Student: The target is a doublecortin domain-containing protein from Caenorhabditis, possibly just one domain of it.

Target sequence: MKPTKKPVLVVVKGGDRVGEPVPTYLAEIHGKASFKLPRVAQYIRFVKNEDNEFFDQQVILLCGAKIQTECGFWKSLQTGKVYSEGVTSYDKNKGALVIKNMGPGDFGMYSSAGVGGKFYNVQEKPASG

Our starting minibinder, 63 residues long: DLAIFARFFFPIVRALRGEFRRLGISPKNYLRTVMDLYNSGDLRPVKKNSDDEYTFLAMLPEQ

A model of the two together, with the target as the first chain:
């Protein structure tokens, strides 16, 4: 006896695009991304992995007055790999998460840890479109 | 396939709500559940129906 999985076919229309219910920020490689999320100590993102086939779940603990070590970098929950490209911070005046110097590994879905249902979709800006 | 998945991510979440409810998955975990299915190979596109419509196959646990 072996466990089996149930196949379910899902027909879907109208993919997510700029202006859909989940807001999208278009950013350029080496550019800055600034997008509104609730302020928390920890953020989660779902980004493409190095072979561009899978989303990797990563977390960052932002540095602050109470948190001064082991912070300020994204870390994969699956592999433990540390990503120190793009500098991530929170802009209290704008209420926004900010990533400077966007790299290929910074595009994806962002959320505030512990705050359900709030996502921001950060996508690479098309070269001509 | 990643670009197609990313494009249709939220429509897929919406379409699978009934199955997730049947499986007892909390609504706060629907988005993560879809991501996990994709990463495990249990959610993939199987047919392009038109420029704006795709069929995905989801392999879900039995109840």
């Amino acid at each position: 006896m072996k466990p089996t999985k149930k196949p379910v076919l899902v027909v879907v229309k109208g993919g997510d695009r700029v202006g859909e219910p989940v807001p999208t920020y278009l950013a350029e490689i080496h550019g800055k991304a600034s997008f509104k999320l609730p302020r928390v100590a920890q953020y989660i993102r779902f980004v493409k992995n190095e072979d561009n086939e899978f989303f990797d779940q990563q977390v960052i603990l932002l540095c602050g007055a109470k948190i001064q070590t082991e912070c300020g970098f994204w870390k994969s929950l699956q592999t433990g790999k540390v990503y120190s490209e793009g500098v991530t911070s929170y802009d209290k005046n704008k209420g926004a998460l900010v990533i400077k110097n966007m790299g290929p590994g910074d595009f994806g879905m962002y959320s505030s840890a512990g705050v359900g249902g709030k996502f921001y979709n950060v996508q690479e800006k098309p070269a001509s479109g | 396939d990643l670009a197609i998945f990313a494009r249709f991510f939220f429509p897929i979440v919406r379409a699978l709500r009934g199955e997730f409810r049947r499986l007892g998955i909390s609504p706060k975990n629907y988005l993560r559940t879809v991501m996990d299915l994709y990463n495990s190979g249990d959610l993939r596109p199987v047919k392009k129906n038109s420029d704006d419509e795709y069929t995905f196959l989801a392999m879900l646990p039995e109840q």

Where does it sit?

Tutor: The binder's second strand pairs with the target strand running from Lys6 to Lys13, while its two helices cover nearby side chains, including target Val12, Phe46 and Phe55. All structures and outcomes here are computed, with each swap's effect judged from a predicted interface and not measured.

Student: The first candidate changes the binder by F5L/N39T/E62R. What happens?

Tutor: It is expected to hurt. Binder Phe5 and Asn39 both lay against target Phe55, and Glu62 against target Thr4. The new placement is uncertain, but Arg62 may be unwelcome near the target's lysines. The starting sequence remains our working design.

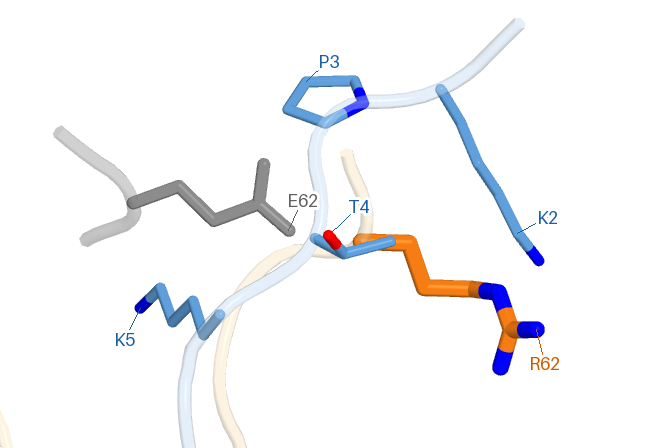
E62R overlaid on the earlier pose near target Thr4 and Lys5, with the old side chain gray, the new one orange and target residues blue. Each close-up shows one of several predicted models, with close polar atoms joined by dashes; only those that persist from model to model count as bonds in the text.

Student: What about L2M/R7V/P11Q?

Tutor: That is predicted to be tolerated, with no real gain, so it isn't kept. In the first helix, Met2 shifts from target Asn52 and Glu53 to Phe54 and Phe55. Val7 gives up target Gly15 and only grazes Phe119, while Gln11 retains proline's contact with target Val12.

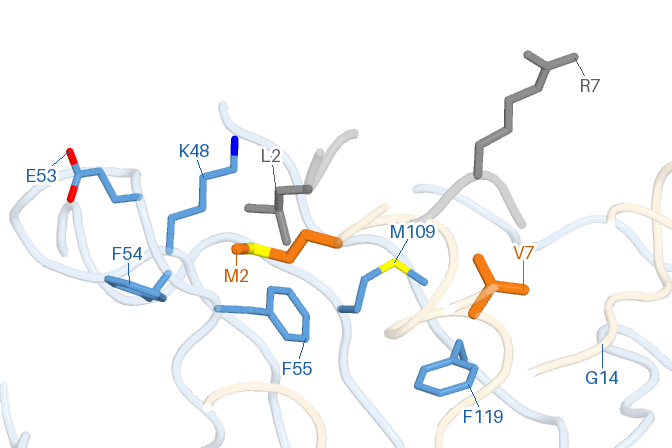
L2M and R7V with target Phe54, Phe55 and Phe119.

Student: And R7T/A58W/L60E?

Tutor: The prediction is that it's damaging, and no reliable complex emerges. Binder Ala58 and Leu60 made backbone hydrogen bonds to target Val8 and Lys6. Tryptophan may crowd that pairing, and glutamate is a poor substitute for leucine against the nonpolar Val8.

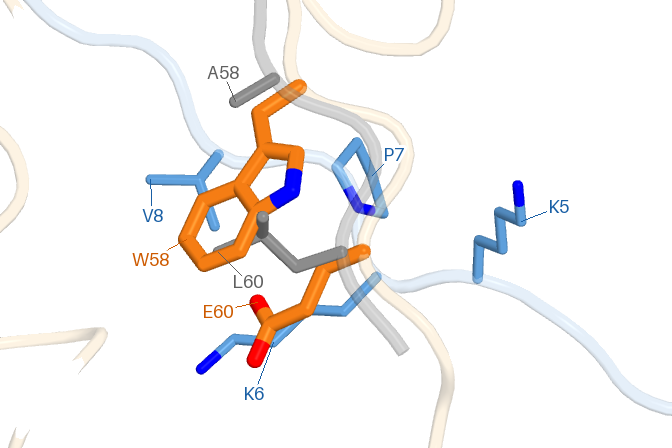
L60E and A58W overlaid on the earlier pose beside target Lys6 and Val8.

Student: How does F9P/R32Y/D52E fare?

Tutor: It is predicted to be neutral and is set aside. Binder positions 9 and 32 had only glancing contacts, which may explain why even a helix-straining proline passes. Glu52 loses one hydrogen bond to target Gly14 but keeps the one between backbones.

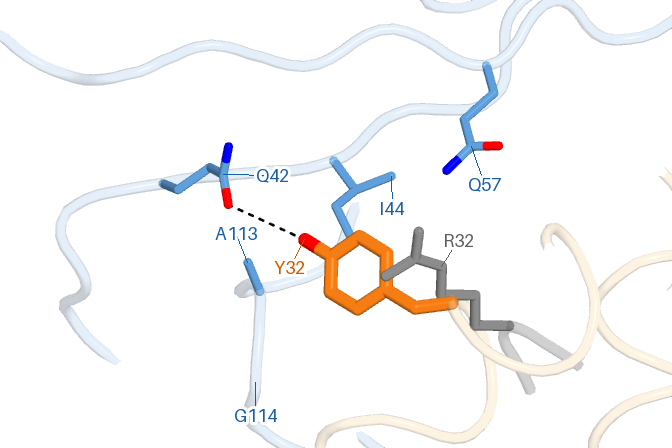
R32Y near target Ile44 and Gln57.

Student: Then L2M/D52Y/E53W?

Tutor: Expect it to hurt. Binder Asp52 bonded to target Gly14, and Glu53 lay across target Val11 and Lys13. With no dependable pose, I can only suspect that aromatic rings fit this end of the strand poorly.

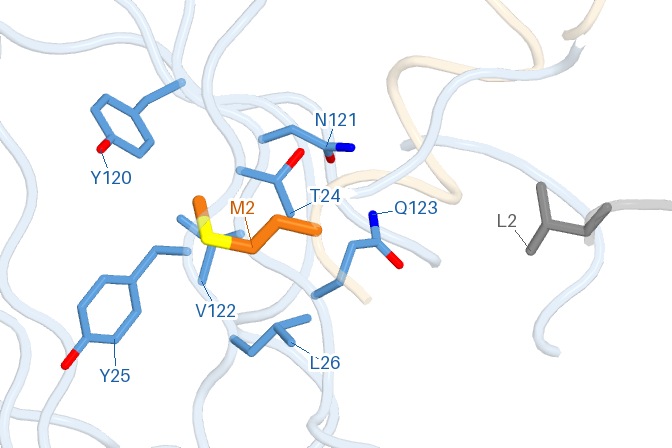
L2M overlaid on the earlier pose, with target Tyr25, Leu26 and Tyr120.

Student: What does F10W/L16Y/M59E do?

Tutor: It is predicted to be very damaging, leaving the binder's position unresolved. Binder Phe10 met target Val22 and Met109, Leu16 met target Val10, and Met59 met target Lys5 and Pro7. Added bulk and polarity could spoil any of these fits.

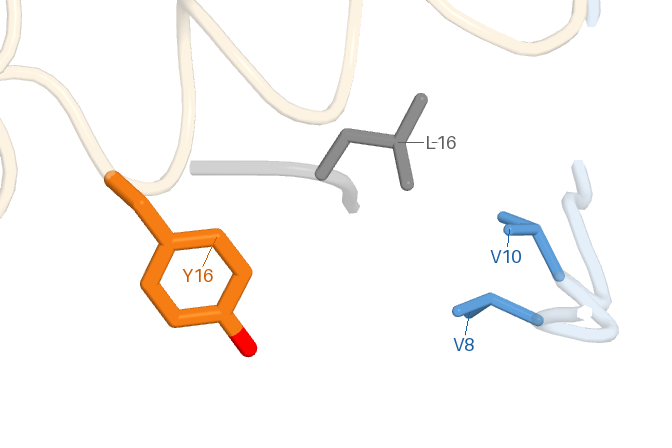
L16Y overlaid on the earlier pose by target Val8 and Val10.

Student: Suppose we make E19D/M35W/D52Y.

Tutor: That is expected to hurt badly. The model cannot place it firmly, but the shorter Asp19 might miss the salt bridge to target Lys6. Trp35 also puts a rigid ring where flexible methionine fitted against target Phe46 and Phe55.

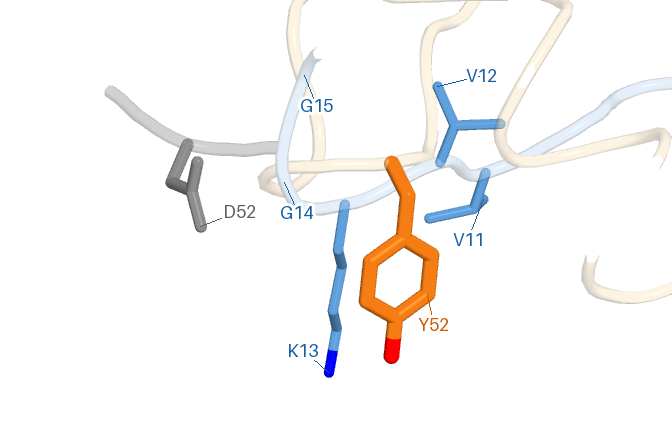
D52Y overlaid on the earlier pose near target Lys13 and Gly14.

Student: And L2E/N39K/A58I?

Tutor: It is predicted to be tolerated, though no better, so the working design stands. Binder Glu2 gains a salt bridge to target Lys48, Lys39 still touches target Phe54, and Ile58 adds target Val10 while keeping its backbone bond. Losses elsewhere, including the salt bridge to target Lys6, may cancel those gains.

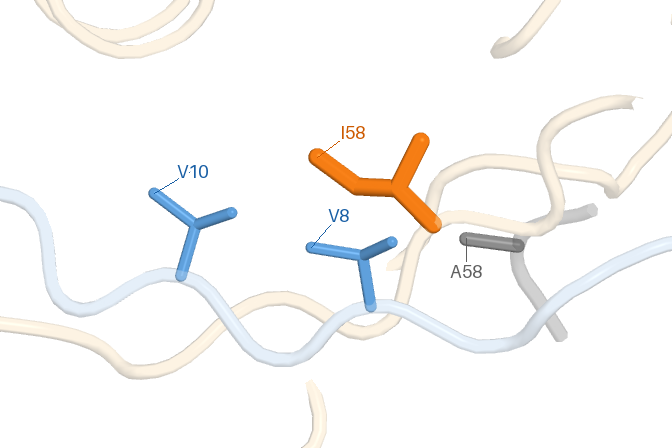
A58I beside target Val8 and Val10.

Student: Where does F8E/L16Y/D42S land?

Tutor: It is predicted to be severely damaging, with no trustworthy pose. Binder Phe8 covered target Val12, Lys13 and Gly15, which glutamate probably cannot do as well. Ser42 cannot keep aspartate's salt bridge to target Lys5, and Tyr16 may crowd target Val10.

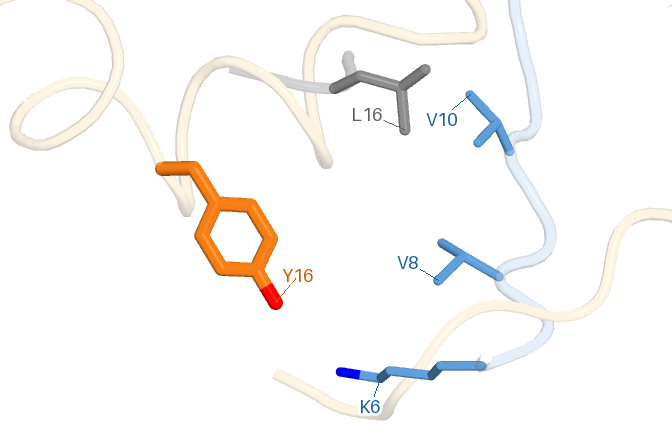
L16Y overlaid on the earlier pose near target Lys6, Val8 and Val10.

Student: What about A6L/N29D/Y38F?

Tutor: No real change is expected, and it isn't adopted. The longer Leu6 turns a faint contact with target Phe55 into a fuller one, but binder Arg7 loses target Gly15. Neither Asp29 nor Phe38 steadily engages the target.

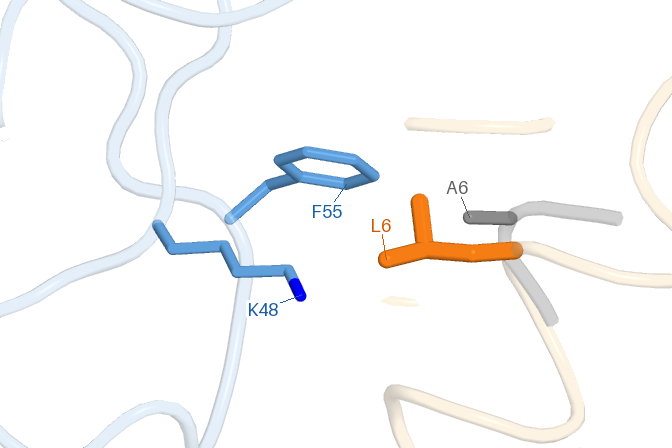
A6L near target Lys48 and Phe55.

Student: And Y38F/E53Y/L60D?

Tutor: This one is expected to hurt considerably, and its docking is unclear. Phe38 just passed in other company, so suspicion falls on the strand: Tyr53 brings a ring to target Val11 and Lys13, and Asp60 puts charge against target Val8.

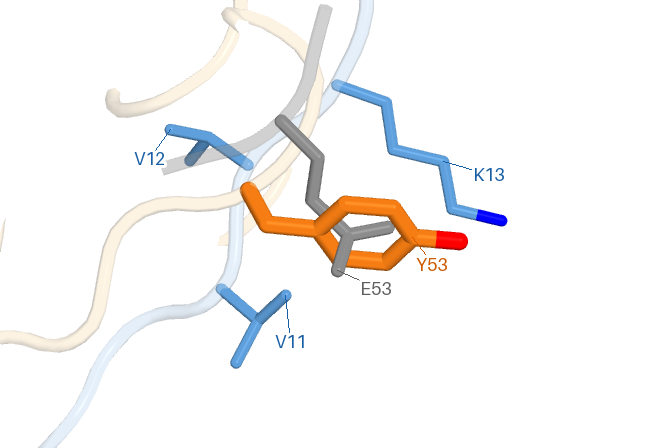
E53Y overlaid on the earlier pose beside target Val11 and Lys13.

Student: How about F8H/N39L/E62F?

Tutor: It is predicted to be highly damaging. Binder Asn39 touched target Phe54 and Phe55, and Glu62 touched target Thr4, but their replacements can't be located reliably. Histidine at binder position 8 may be too polar to replace phenylalanine over target Val12.

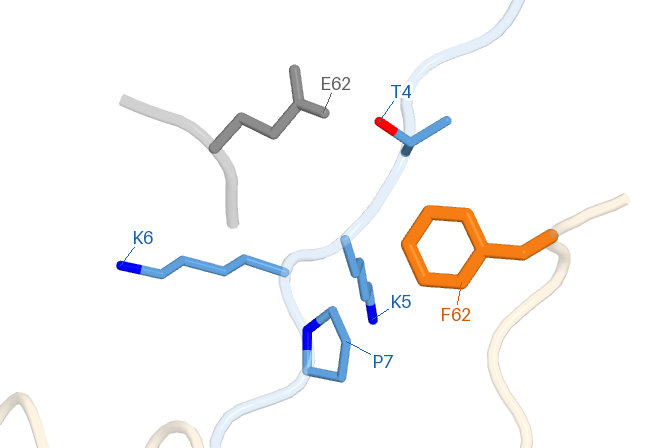
E62F overlaid on the earlier pose near target Thr4 and Lys5.

Student: What comes of E53Y/A58G/L60S?

Tutor: It is expected to hurt a great deal, and no pose is convincing. All these swaps lie in the pairing strand. Glycine may loosen it opposite target Val8, and serine offers little of leucine's nonpolar cover for that residue.

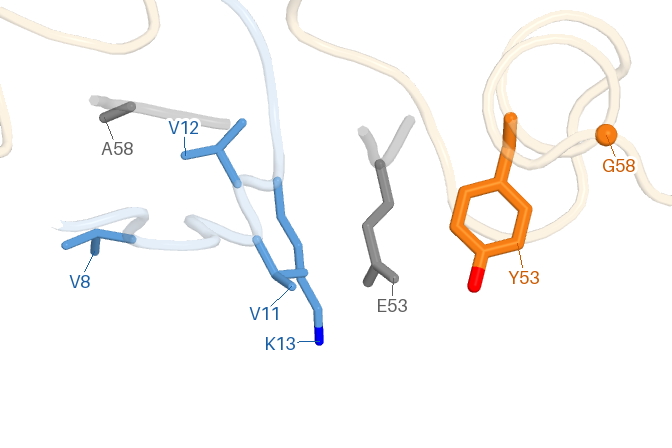
E53Y and A58G overlaid on the earlier pose along target Val8, Val11 and Lys13.

Student: And F5W/L31F/E53M?

Tutor: That is predicted to be tolerated, without displacing the working design. Binder Trp5 loses target Phe55, while Phe31 adds target Gly117 to its Phe119 contact. Met53 still lies on target Val11, suggesting that this position needs no charge and accepts a flexible chain.

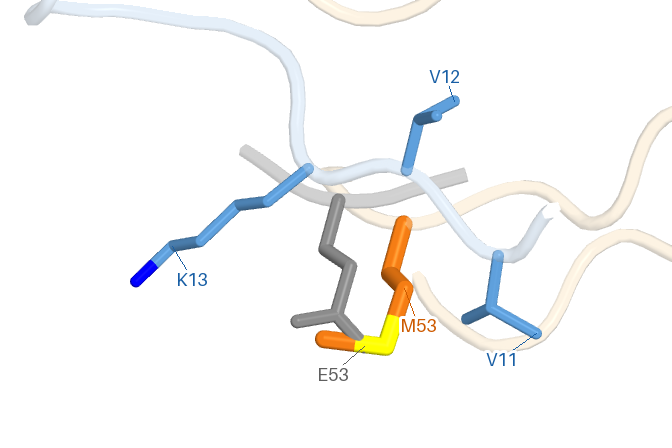
E53M beside target Val11 and Lys13.

Student: What does R7V/P11Q/L60M give?

Tutor: It is predicted to be strongly advantageous and becomes the working design. Binder Val7 leaves target Gly15 for Phe119, a suitable nonpolar partner. Gln11 stays on target Val12, and Met60 keeps the Lys6 backbone bond and Val8 contact. Binder Leu2 and Phe5 now reach target Phe46, and Ala3 reaches target Met109, as though the first helix has resettled.

Student: Weren't R7V and P11Q neutral before?

Tutor: Yes, alongside L2M. That points toward Met60 or the combination, but no candidate isolates it.

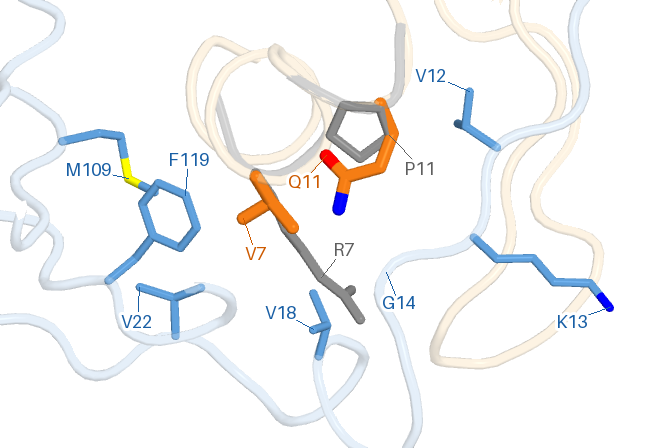
R7V and P11Q near target Val12 and Phe119, with the old binder overlaid on the new pose.

Student: On that background, what about A3I/N49M/M60E?

Tutor: It is expected to hurt sharply, and the pose becomes doubtful. Isoleucine may be too large where binder Ala3 met target Met109, and Glu60 again sets charge beside target Val8. Binder Asn49 had only brushed target Val11.

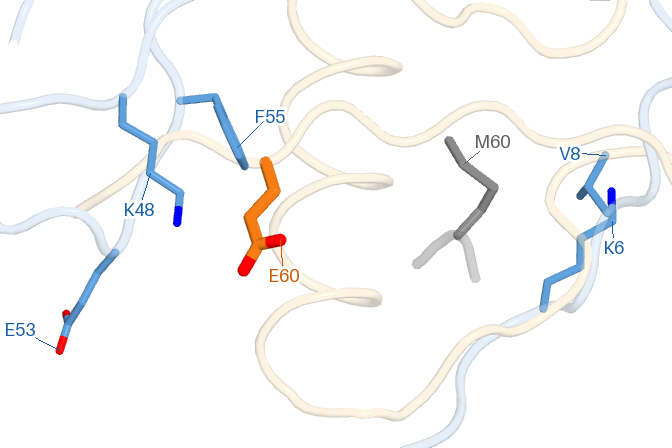
M60E overlaid on the earlier pose near target Lys6 and Val8.

Student: And A3F/F9H/L31S?

Tutor: The prediction is that it's very damaging. Binder Phe3 still meets target Met109, and Ser31 gains a hydrogen bond to target Gln57. His9 keeps target Phe46 but loses Gln57. These modest contact changes don't explain so large a drop.

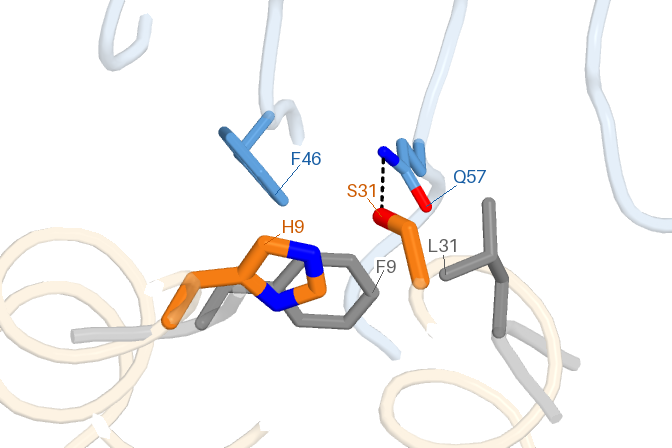
F9H and L31S with target Phe46 and Gln57.

Student: How does F9L/M35L/M60W do?

Tutor: It is expected to hurt greatly, with no settled placement. Binder Phe9 lay against target Phe46 and Gln57, and Met35 spanned target Phe46, Phe55, Asp56, Gln57 and Gln78. Leucines may not fill those spaces, and Trp60 may be too bulky by target Val8.

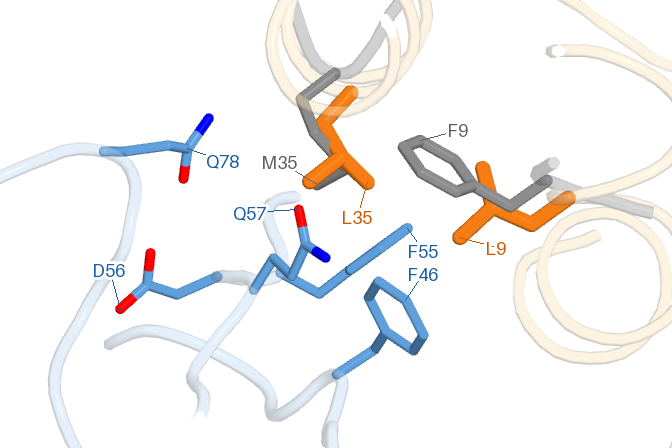
M35L and F9L near target Phe46, Phe55 and Gln57.

Student: And L2M/L31E/Y38F?

Tutor: That is expected to help, and it is carried forward. Binder Met2 keeps target Phe46 and Phe55, trading Met109 for Val47 and Gly108. Glu31 hydrogen-bonds to target Gln57, which leucine only skimmed, and Phe38 stays on target Phe55. Ser31 also bonded to Gln57 in a poor candidate, so that bond alone guarantees nothing.

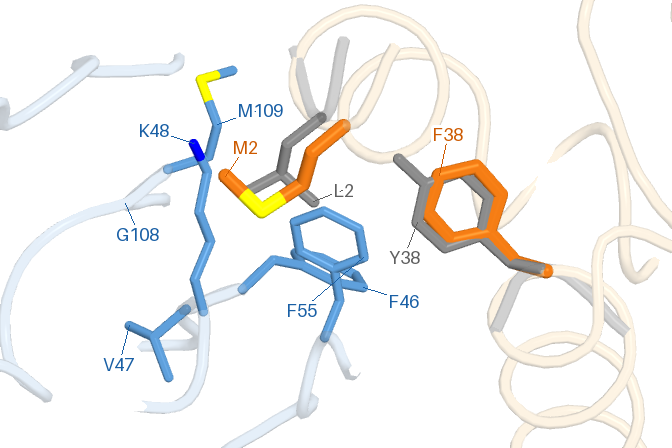
L2M and Y38F near target Phe46, Val47, Phe55 and Gly108.

Student: Which design is best overall?

Tutor: That one, combining L2M/R7V/P11Q/L31E/Y38F/L60M. Its interface is confidently modelled and predicted to be far better than the starting one.

Final sequence: DMAIFAVFFFQIVRALRGEFRRLGISPKNYERTVMDLFNSGDLRPVKKNSDDEYTFLAMMPEQ

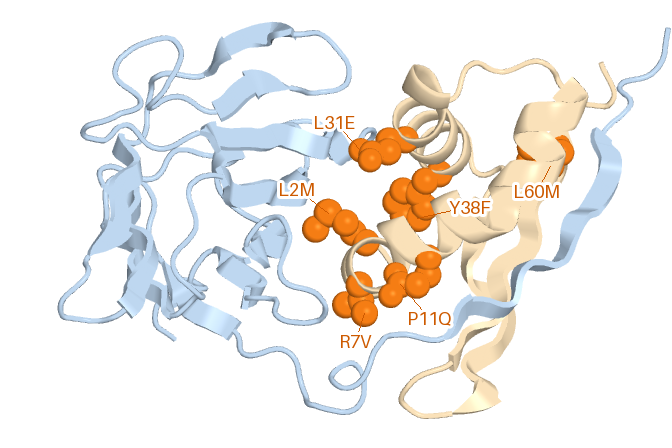
The final complex, with the target pale blue, the binder pale orange and the changed side chains as orange spheres.

Student: So what does this target want from a binder?

Tutor: The predictions favor a paired strand, with binder positions 52, 54, 56, 58 and 60 bonding to the backbone of target Gly14, Val12, Val10, Val8 and Lys6. Position 60 seems to want a medium-sized nonpolar side chain, with methionine in the best design. Alanine or isoleucine suits 58, and glutamate or methionine suits 53.

From the helices, they favor nonpolar cover: binder Phe8, Ile12 and Leu16 over target Val12 and Val10; Met2, Phe5, Phe9, Met35 and Phe38 around target Phe46 and Phe55; small Ala3 by target Met109; and Val7 by target Phe119. At the edges, binder Glu19 and Asp42 pair with target Lys6 and Lys5, and Glu31 bonds to target Gln57.

Student: And what should I avoid?

Tutor: The predictions disfavor acids, serine or tryptophan at binder position 60, aromatic rings at 3, 16, 52 and 53, glycine or tryptophan at 58, and replacing Phe8 or Met35. Those swaps always came with others, so each warning is an inference.